The target is an HxlR-family transcriptional regulator from Chitinophaga: MEKNTISEQQAVSMTDELQLLMENNIALTNAMQVIGGKWKLLLLNSIRLDCPARFGELRKKMQDITHATLTAQLRELEQDGIIERKVYAEVPPRVEYKLTPLGITLVPIITSLCDWGEAYKNRMV

The starting binder is a nanobody (VHH): QVQLVETGGGLVQPGGSLRLSCTASGFTISKVYMTWYRQAPGKQRELVAVIGPSGSEINYTDSVRGRFTISRDNTKNMVYLQMNSLKPEDTAVYYCNVPGGKSWGQGTQVTVSS

Co-folded model of the target and the binder:
């Protein structure tokens, strides 16, 4: 009769570690689906520093972004509930963007990324 | 030049109240989402509260909700944090945030102890 006690303990420990990893990967994936990519965090940073924001002003601040790309990025952020788009009935229509209550919860995340990026550039931890 | 000066900290007993002020200079806060952060010794800096440009759209971290109130006065270029029902775990240096700055200011010390 073969006793497999050590393998059973290792299997239980590896199962717990795999569960934690999968849960963390799922959470990180959810975050990246909303705020990942080249532009979205930069756009949110611009909106929080100069609000309400307008399309032309945002495009001017984003080096080399195309009109089509900016339109798509803003639409995705709106669809994900991160920004609010407000249209004023003028000629031509005035369109403004601001953070939603959910979008505001990203402020400390953006701040931490800025802090980390500056420290990385300086190599002075 | 952009500057934020935090004042109003001090020593207070549990259950007490303090009102913090943040005076901004070198820019106007009227279009900016303003924040309060705090940092306890040996811990990472954490968000306390955020307030939108118009004074609406306010959010708090869970541990202070119902006890702290963030407000702003755009005409005075100031942000406030009213802290009620203070607890020992609220002990920290409190900072008003300057987004994109190279370093945080000195902050104001809040100490809650008997």
């Amino acid at each position: 009769m073969e006793k497999n006690t050590i393998s059973e303990q290792q299997a239980v420990s590896m199962t717990d570690e795999l569960q934690l990893l999968m849960e963390n990967n799922i959470a990180l994936t959810n975050a990246m689906q909303v705020i990942g990519g080249k532009w979205k965090l930069l756009l949110l940073n611009s909106i929080r520093l100069d609000c309400p924001a307008r399309f032309g002003e945002l495009r001017k601040k984003m080096q080399d972004i195309t009109h089509a790309t900016l339109t798509a990025q803003l639409r995705e952020l709106e669809q994900d509930g991160i920004i609010e788009r407000k249209v004023y009935a003028e000629v031509p229509p005035r369109v403004e963007y601001k953070l939603t209550p959910l979008g505001i919860t990203l402020v400390p995340i953006i701040t931490s990324l800025c802090d980390w990026g500056e420290a990385y550039k300086n190599r002075m931890v | 030049q952009v500057q934020l000066v935090e004042t109003g900290g001090g020593l207070v007993q549990p259950g007490g109240s303090l009102r913090l002020s943040c005076t901004a200079s070198g820019f106007t806060i009227s279009k900016v989402y303003m924040t309060w952060y705090r940092q306890a010794p040996g811990k990472q800096r954490e968000l306390v509260a955020v307030i939108g440009p118009s004074g609406s759209e306010i959010n708090y971290t869970d541990s202070v909700r119902g006890r702290f109130t963030i407000s702003r006065d755009n005409t005075k270029n100031m942000v406030y944090l009213q802290m009620n029902s203070l607890k020992p775990e609220d002990t920290a240096v409190y900072y008003c945030n300057v987004p994109g700055g190279k370093s945080w200011g000195q902050g104001t010390q809040v100490t809650v102890s008997s």

The site is largely helical, with a loop at target Asp50 to Pro52 and a strand carrying Lys98 and Leu99. The nanobody's CDR1 lies along target Arg48 to Cys51, CDR2 reaches Lys98 and Ile104, and CDR3 touches Arg48 and Leu49. Framework residues Leu47 and Tyr37 meet target Pro108 and Thr111, respectively. Numbering runs sequentially along each chain, not by an antibody scheme. All structures and binding outcomes here come from prediction, not measurement.

We begin with Y33L in CDR1. Binder Tyr33 packs against target Arg48, Cys51, Leu99 and Ile104, pairs backbones with Arg48, and hydrogen-bonds to the Leu99 backbone. Predicted binding heads sharply downward, and no reliable pose emerges. Leucine probably cannot fill the ring's space, and it has no hydroxyl to offer.

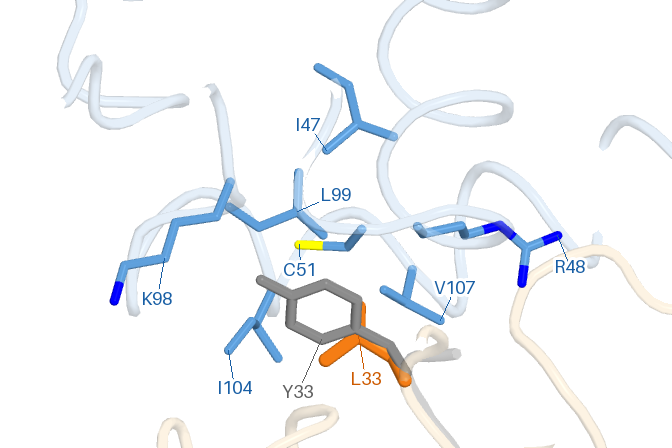
Y33L laid onto the earlier pose near target Arg48 and Leu99, with the old side chain gray, the new one orange and target residues blue. Dashes in these pictures mark polar contacts in a single prediction; the text follows the consensus of the predictions, so the two can differ.

E57Y changes a CDR2 glutamate that forms a salt bridge with target Lys98 but also sits near the like-charged target Glu84. The way I see it, this is a large predicted loss. The complex no longer models convincingly, perhaps because the ring is too bulky here.

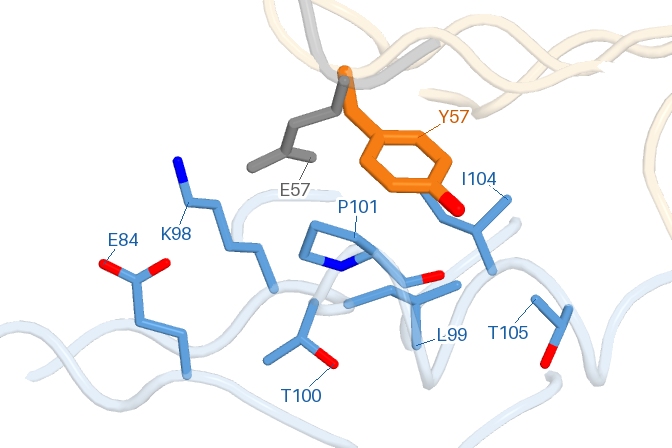
E57Y on the earlier pose, near target Glu84 and Lys98.

P53G replaces the CDR2 proline resting against target Cys51. In silico, affinity declines steeply, leaving no dependable pose. Glycine likely gives up both that packing and the loop's stiffness.

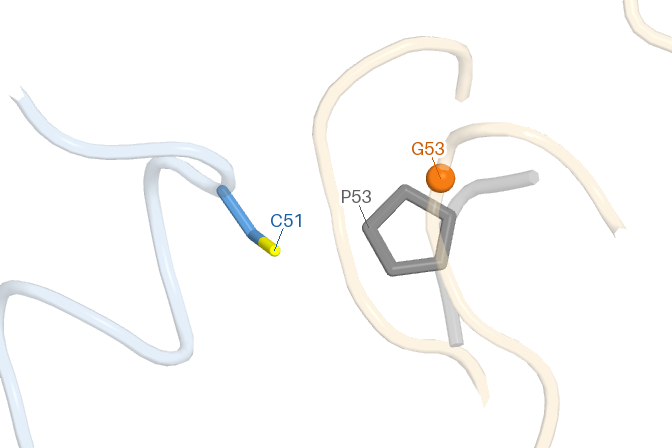
P53G beside target Cys51.

Y33L+V50T pairs the leucine with a mutation of CDR2 Val50, which contacts target Ile104. Computed binding falls far below the working design's, and the placement is uncertain. Y33L does as much alone, so we learn little about the threonine.

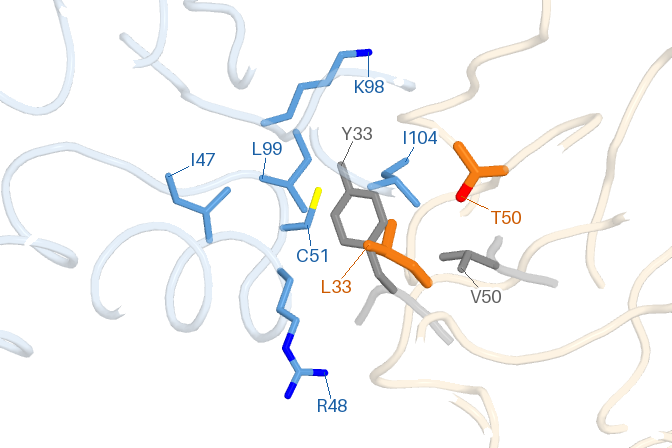
Y33L+V50T near target Arg48, Leu99 and Ile104.

K31R alters the CDR1 lysine that lies against target Asp50 and Cys51 and pairs backbones with Cys51. I read it as a clear predicted gain, and it becomes the working design. Arginine keeps those contacts, adding a salt bridge to Asp50 and a hydrogen bond to the target Pro52 backbone. Its longer side chain and broad guanidinium group probably reach partners that lysine misses.

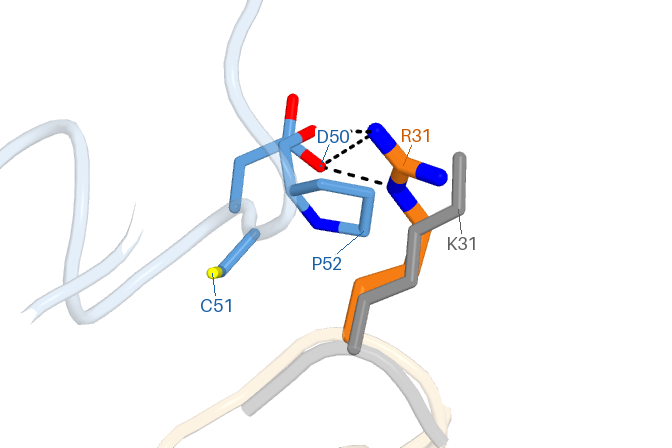
K31R with target Asp50, Cys51 and Pro52.

Y33F removes just the hydroxyl of binder Tyr33, the group suited to bonding with the target Leu99 backbone. Modelled affinity drops heavily, with no trustworthy pose. Since the ring survives, I infer that this hydrogen bond is central.

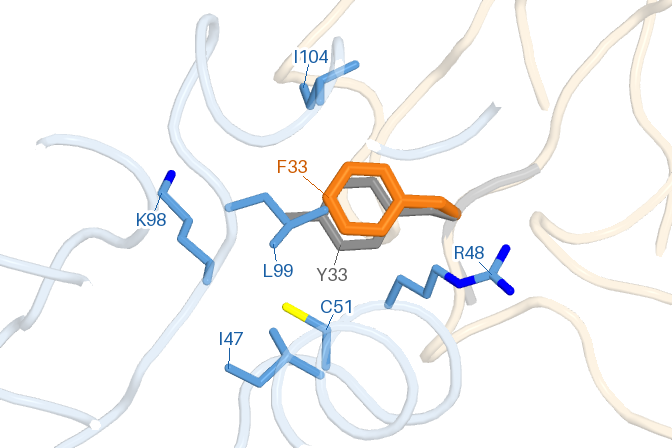
Y33F on the earlier pose, near target Leu99 and Ile104.

G101Y puts a ring on a CDR3 glycine that has no consistent contact with the target. The prediction turns strongly downward and yields no settled complex. Contacts don't explain this, though the loop may need glycine's freedom to bend.

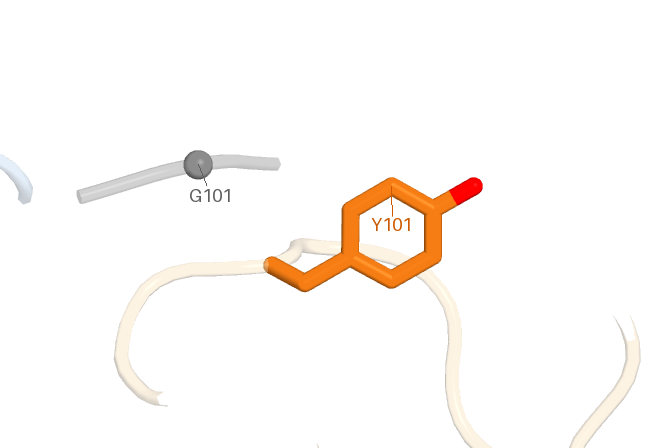
G101Y, with no target residue close enough to draw.

Y33I offers a branched aliphatic group in place of the binder's ring between target Arg48, Cys51, Leu99 and Ile104. It comes out as a major predicted loss, without a credible pose. Hydrophobicity alone seems insufficient.

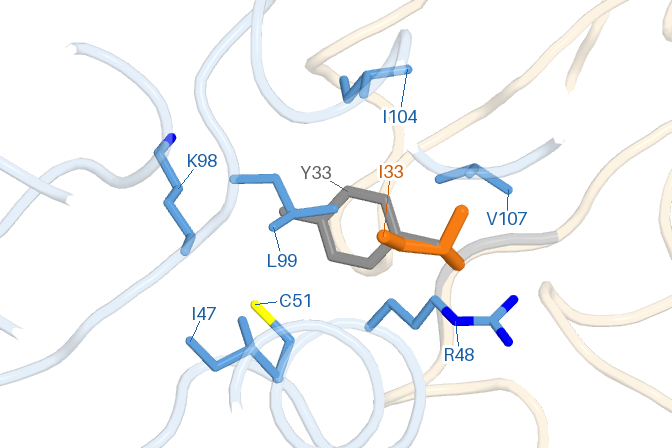
Y33I on the earlier pose, near target Arg48, Leu99 and Ile104.

N97Y enlarges a CDR3 asparagine that only grazes target Thr111. Computed affinity is on par with the working design's, so Asn97 stays. The tyrosine does pack against Thr111, but apparently that adds little.

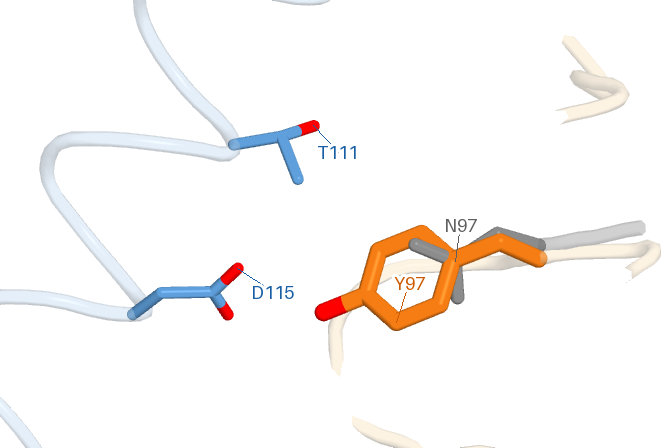
N97Y near target Thr111 and Asp115.

N59D puts a charge on a CDR2 residue in faint contact with target Ile104 and Thr105. Predicted binding goes steeply down, and the nanobody finds no convincing placement. Such light contacts hardly account for that, although a carboxylate may be costly to desolvate beside these uncharged residues.

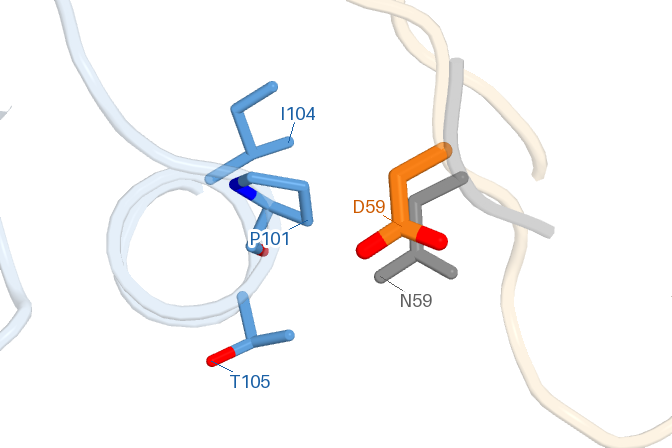
N59D near target Pro101, Ile104 and Thr105.

V32I adds a carbon to the CDR1 valine touching target Leu49. To my eye the prediction is a non-event, and we keep valine. Isoleucine makes the same contact, so the extra carbon seems to find nothing useful.

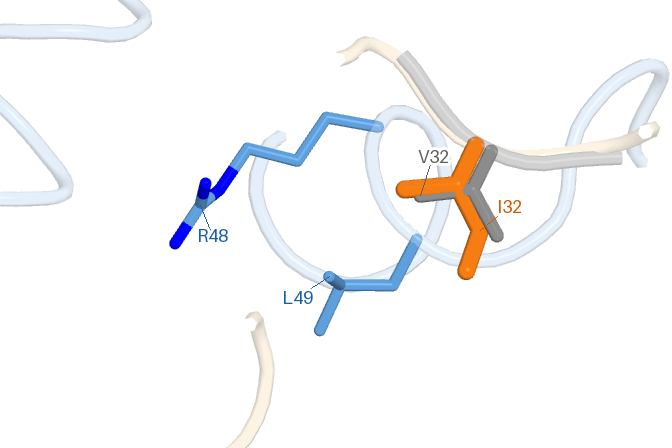
V32I beside target Arg48 and Leu49.

T35S+P99L changes CDR1 Thr35, which brushes target Val107, and CDR3 Pro99, which in the working design packs against target Arg48 and Val107 and makes a backbone hydrogen bond to Arg48. In silico, affinity is about level, and neither mutation is kept.

Binder Leu99 retains the hydrogen bond and the Val107 contact, while Ser35 has no lasting partner. Binder Glu57 gains packing with target Lys98, and binder Lys102 a salt bridge to target Asp115. Against that, binder Val32 leaves target Leu49, binder Tyr33 loses its backbone bond to target Arg48, and binder Tyr37 its bond to target Thr111. The exchanges plausibly cancel.

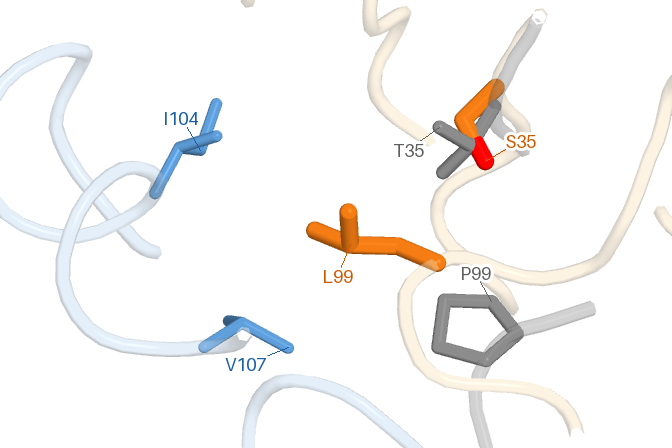
T35S+P99L near target Ile104 and Val107, with the old binder laid onto the new pose.

Y33L returns, now alongside binder Arg31, again removing the ring that reaches target Leu99 and Ile104. Predicted binding is far lower, with no secure pose. The arginine's added contacts apparently cannot compensate.

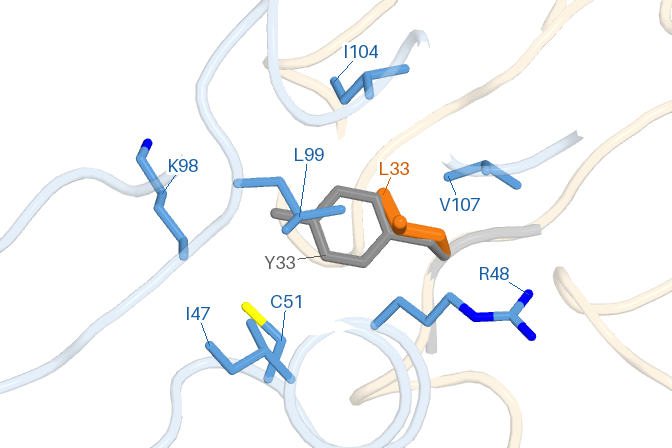
Y33L in the Arg31 design, laid onto the earlier pose near target Leu99 and Ile104.

Y33G strips away that whole side chain, along with its packing against target Arg48, Cys51, Leu99 and Ile104. The result is a severe predicted loss and an unresolved pose. It presumably leaves a hollow in the interface.

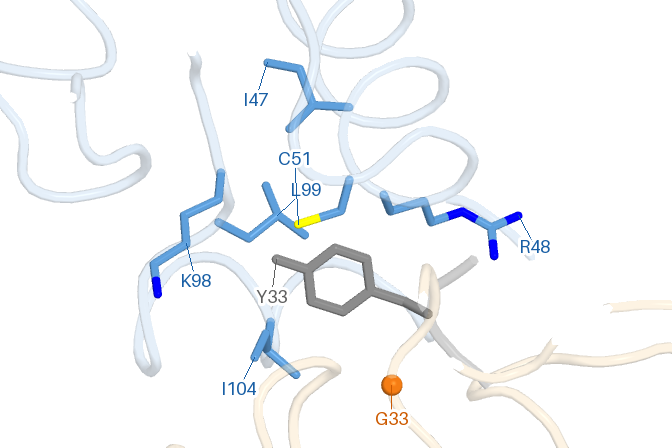
Y33G near target Arg48, Cys51, Leu99 and Ile104.

R31N shortens and neutralizes the binder residue that engages target Asp50, Cys51 and Pro52. Modelled affinity declines greatly, and no reliable complex appears. Lysine and arginine both support a pose, which suggests that length, positive charge or both matter here.

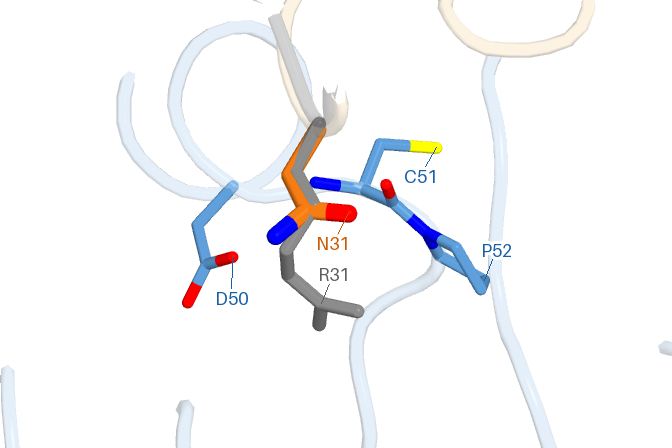
R31N on the earlier pose, with target Asp50, Cys51 and Pro52.

Y33W tries a larger aromatic where the binder's tyrosine bonds to the target Leu99 backbone. The computed direction is sharply downward, with the placement left in doubt. The indole may be too wide, and its NH is unlikely to land where the hydroxyl did.

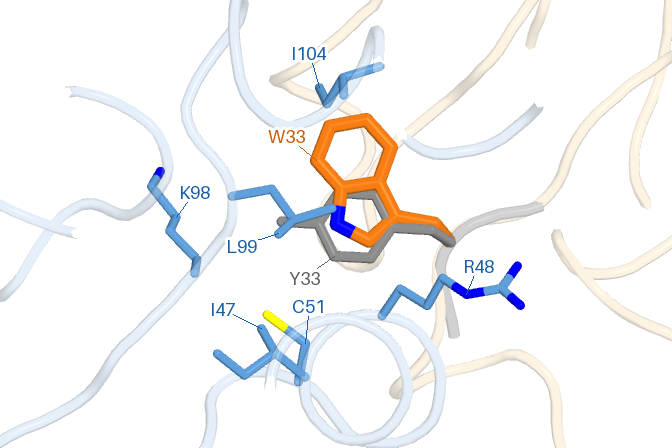
Y33W on the earlier pose, near target Cys51, Leu99 and Ile104.

P99S puts a small polar residue in place of the CDR3 proline lying against target Arg48 and Val107. I see a large predicted gain, and the working design now carries Arg31 and Ser99. Serine trades the proline's contacts for packing against target Leu49. Farther along, the binder's Gly101 backbone hydrogen-bonds to target Asp115, and framework Trp104 packs against that aspartate.

A small, flexible residue probably lets CDR3 settle onto the target helix. Losing proline may not be enough in itself, since leucine brought no benefit, though it came with T35S.

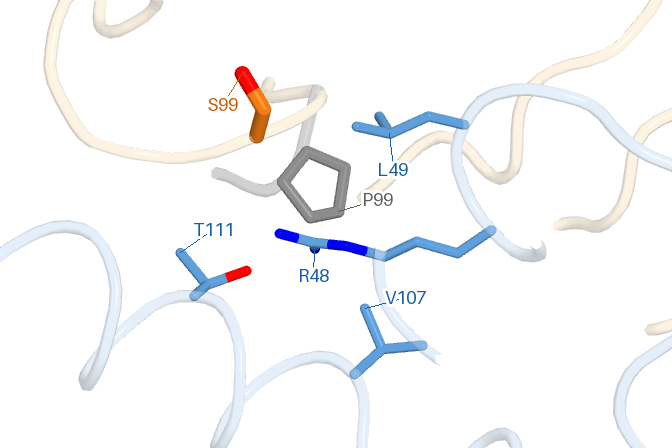
P99S near target Arg48, Leu49, Val107 and Thr111.

E57Q+V98A neutralizes the CDR2 glutamate paired with target Lys98 and trims a CDR3 valine that barely reaches target Arg48 and Leu49. In silico, affinity plainly improves, and both mutations are carried forward. Binder Gln57 gives up the salt bridge, but hydrogen-bonds to the target Leu99 backbone and packs against target Ile104. The backbones of binder Ala98 and Ser99 now both bond to target Arg48.

The amide may suit a spot where tyrosine did not fit, and alanine may let CDR3 draw closer. Neither mutation is tested alone, so the credit cannot be divided.

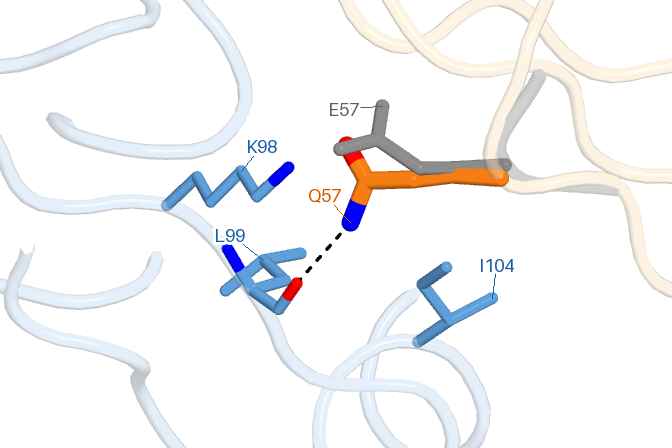
E57Q with target Lys98, Leu99 and Ile104.

The best design overall is K31R+E57Q+V98A+P99S, with a confidently modelled interface and predicted binding far above the start: QVQLVETGGGLVQPGGSLRLSCTASGFTISRVYMTWYRQAPGKQRELVAVIGPSGSQINYTDSVRGRFTISRDNTKNMVYLQMNSLKPEDTAVYYCNASGGKSWGQGTQVTVSS

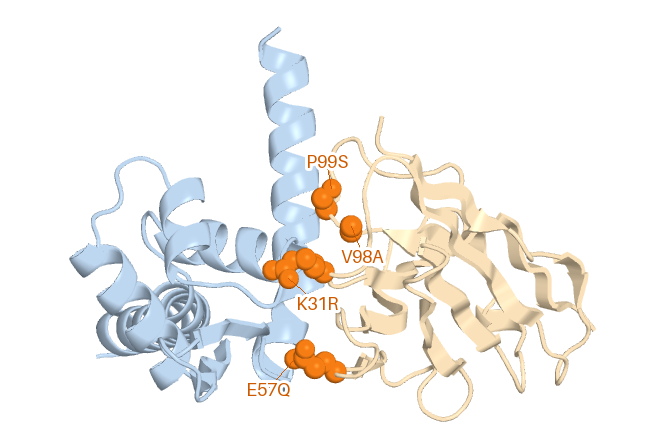
The final complex, with the target pale blue, the binder pale orange and the mutated side chains as orange spheres.

For this target, the predictions favor a CDR1 anchored by Tyr33, whose ring packs among target Arg48, Cys51, Leu99 and Ile104 while its hydroxyl reaches the Leu99 backbone. Position 31 wants a long cation, preferably arginine, facing target Asp50. Binder Val32, Leu47, Val50 and Pro53 supply nonpolar packing against target Leu49, Pro108, Ile104 and Cys51, respectively, and binder Tyr37 bonds to target Thr111.

In CDR3, the models prefer serine at 99 and, as a pair, alanine at 98 with glutamine at CDR2 position 57. In that arrangement the CDR3 backbone bonds to target Arg48 and Asp115, binder Trp104 engages Asp115 too, and binder Lys102 forms a salt bridge with target Glu118, despite lying near target Lys121.

On the binder, the predictions argue against replacing Tyr33, even with another aromatic, and against asparagine at 31, glycine at 53, aspartate at 59 and tyrosine at 57 or 101. Extra bulk at 32 or 97 is tolerated but brings no expected benefit.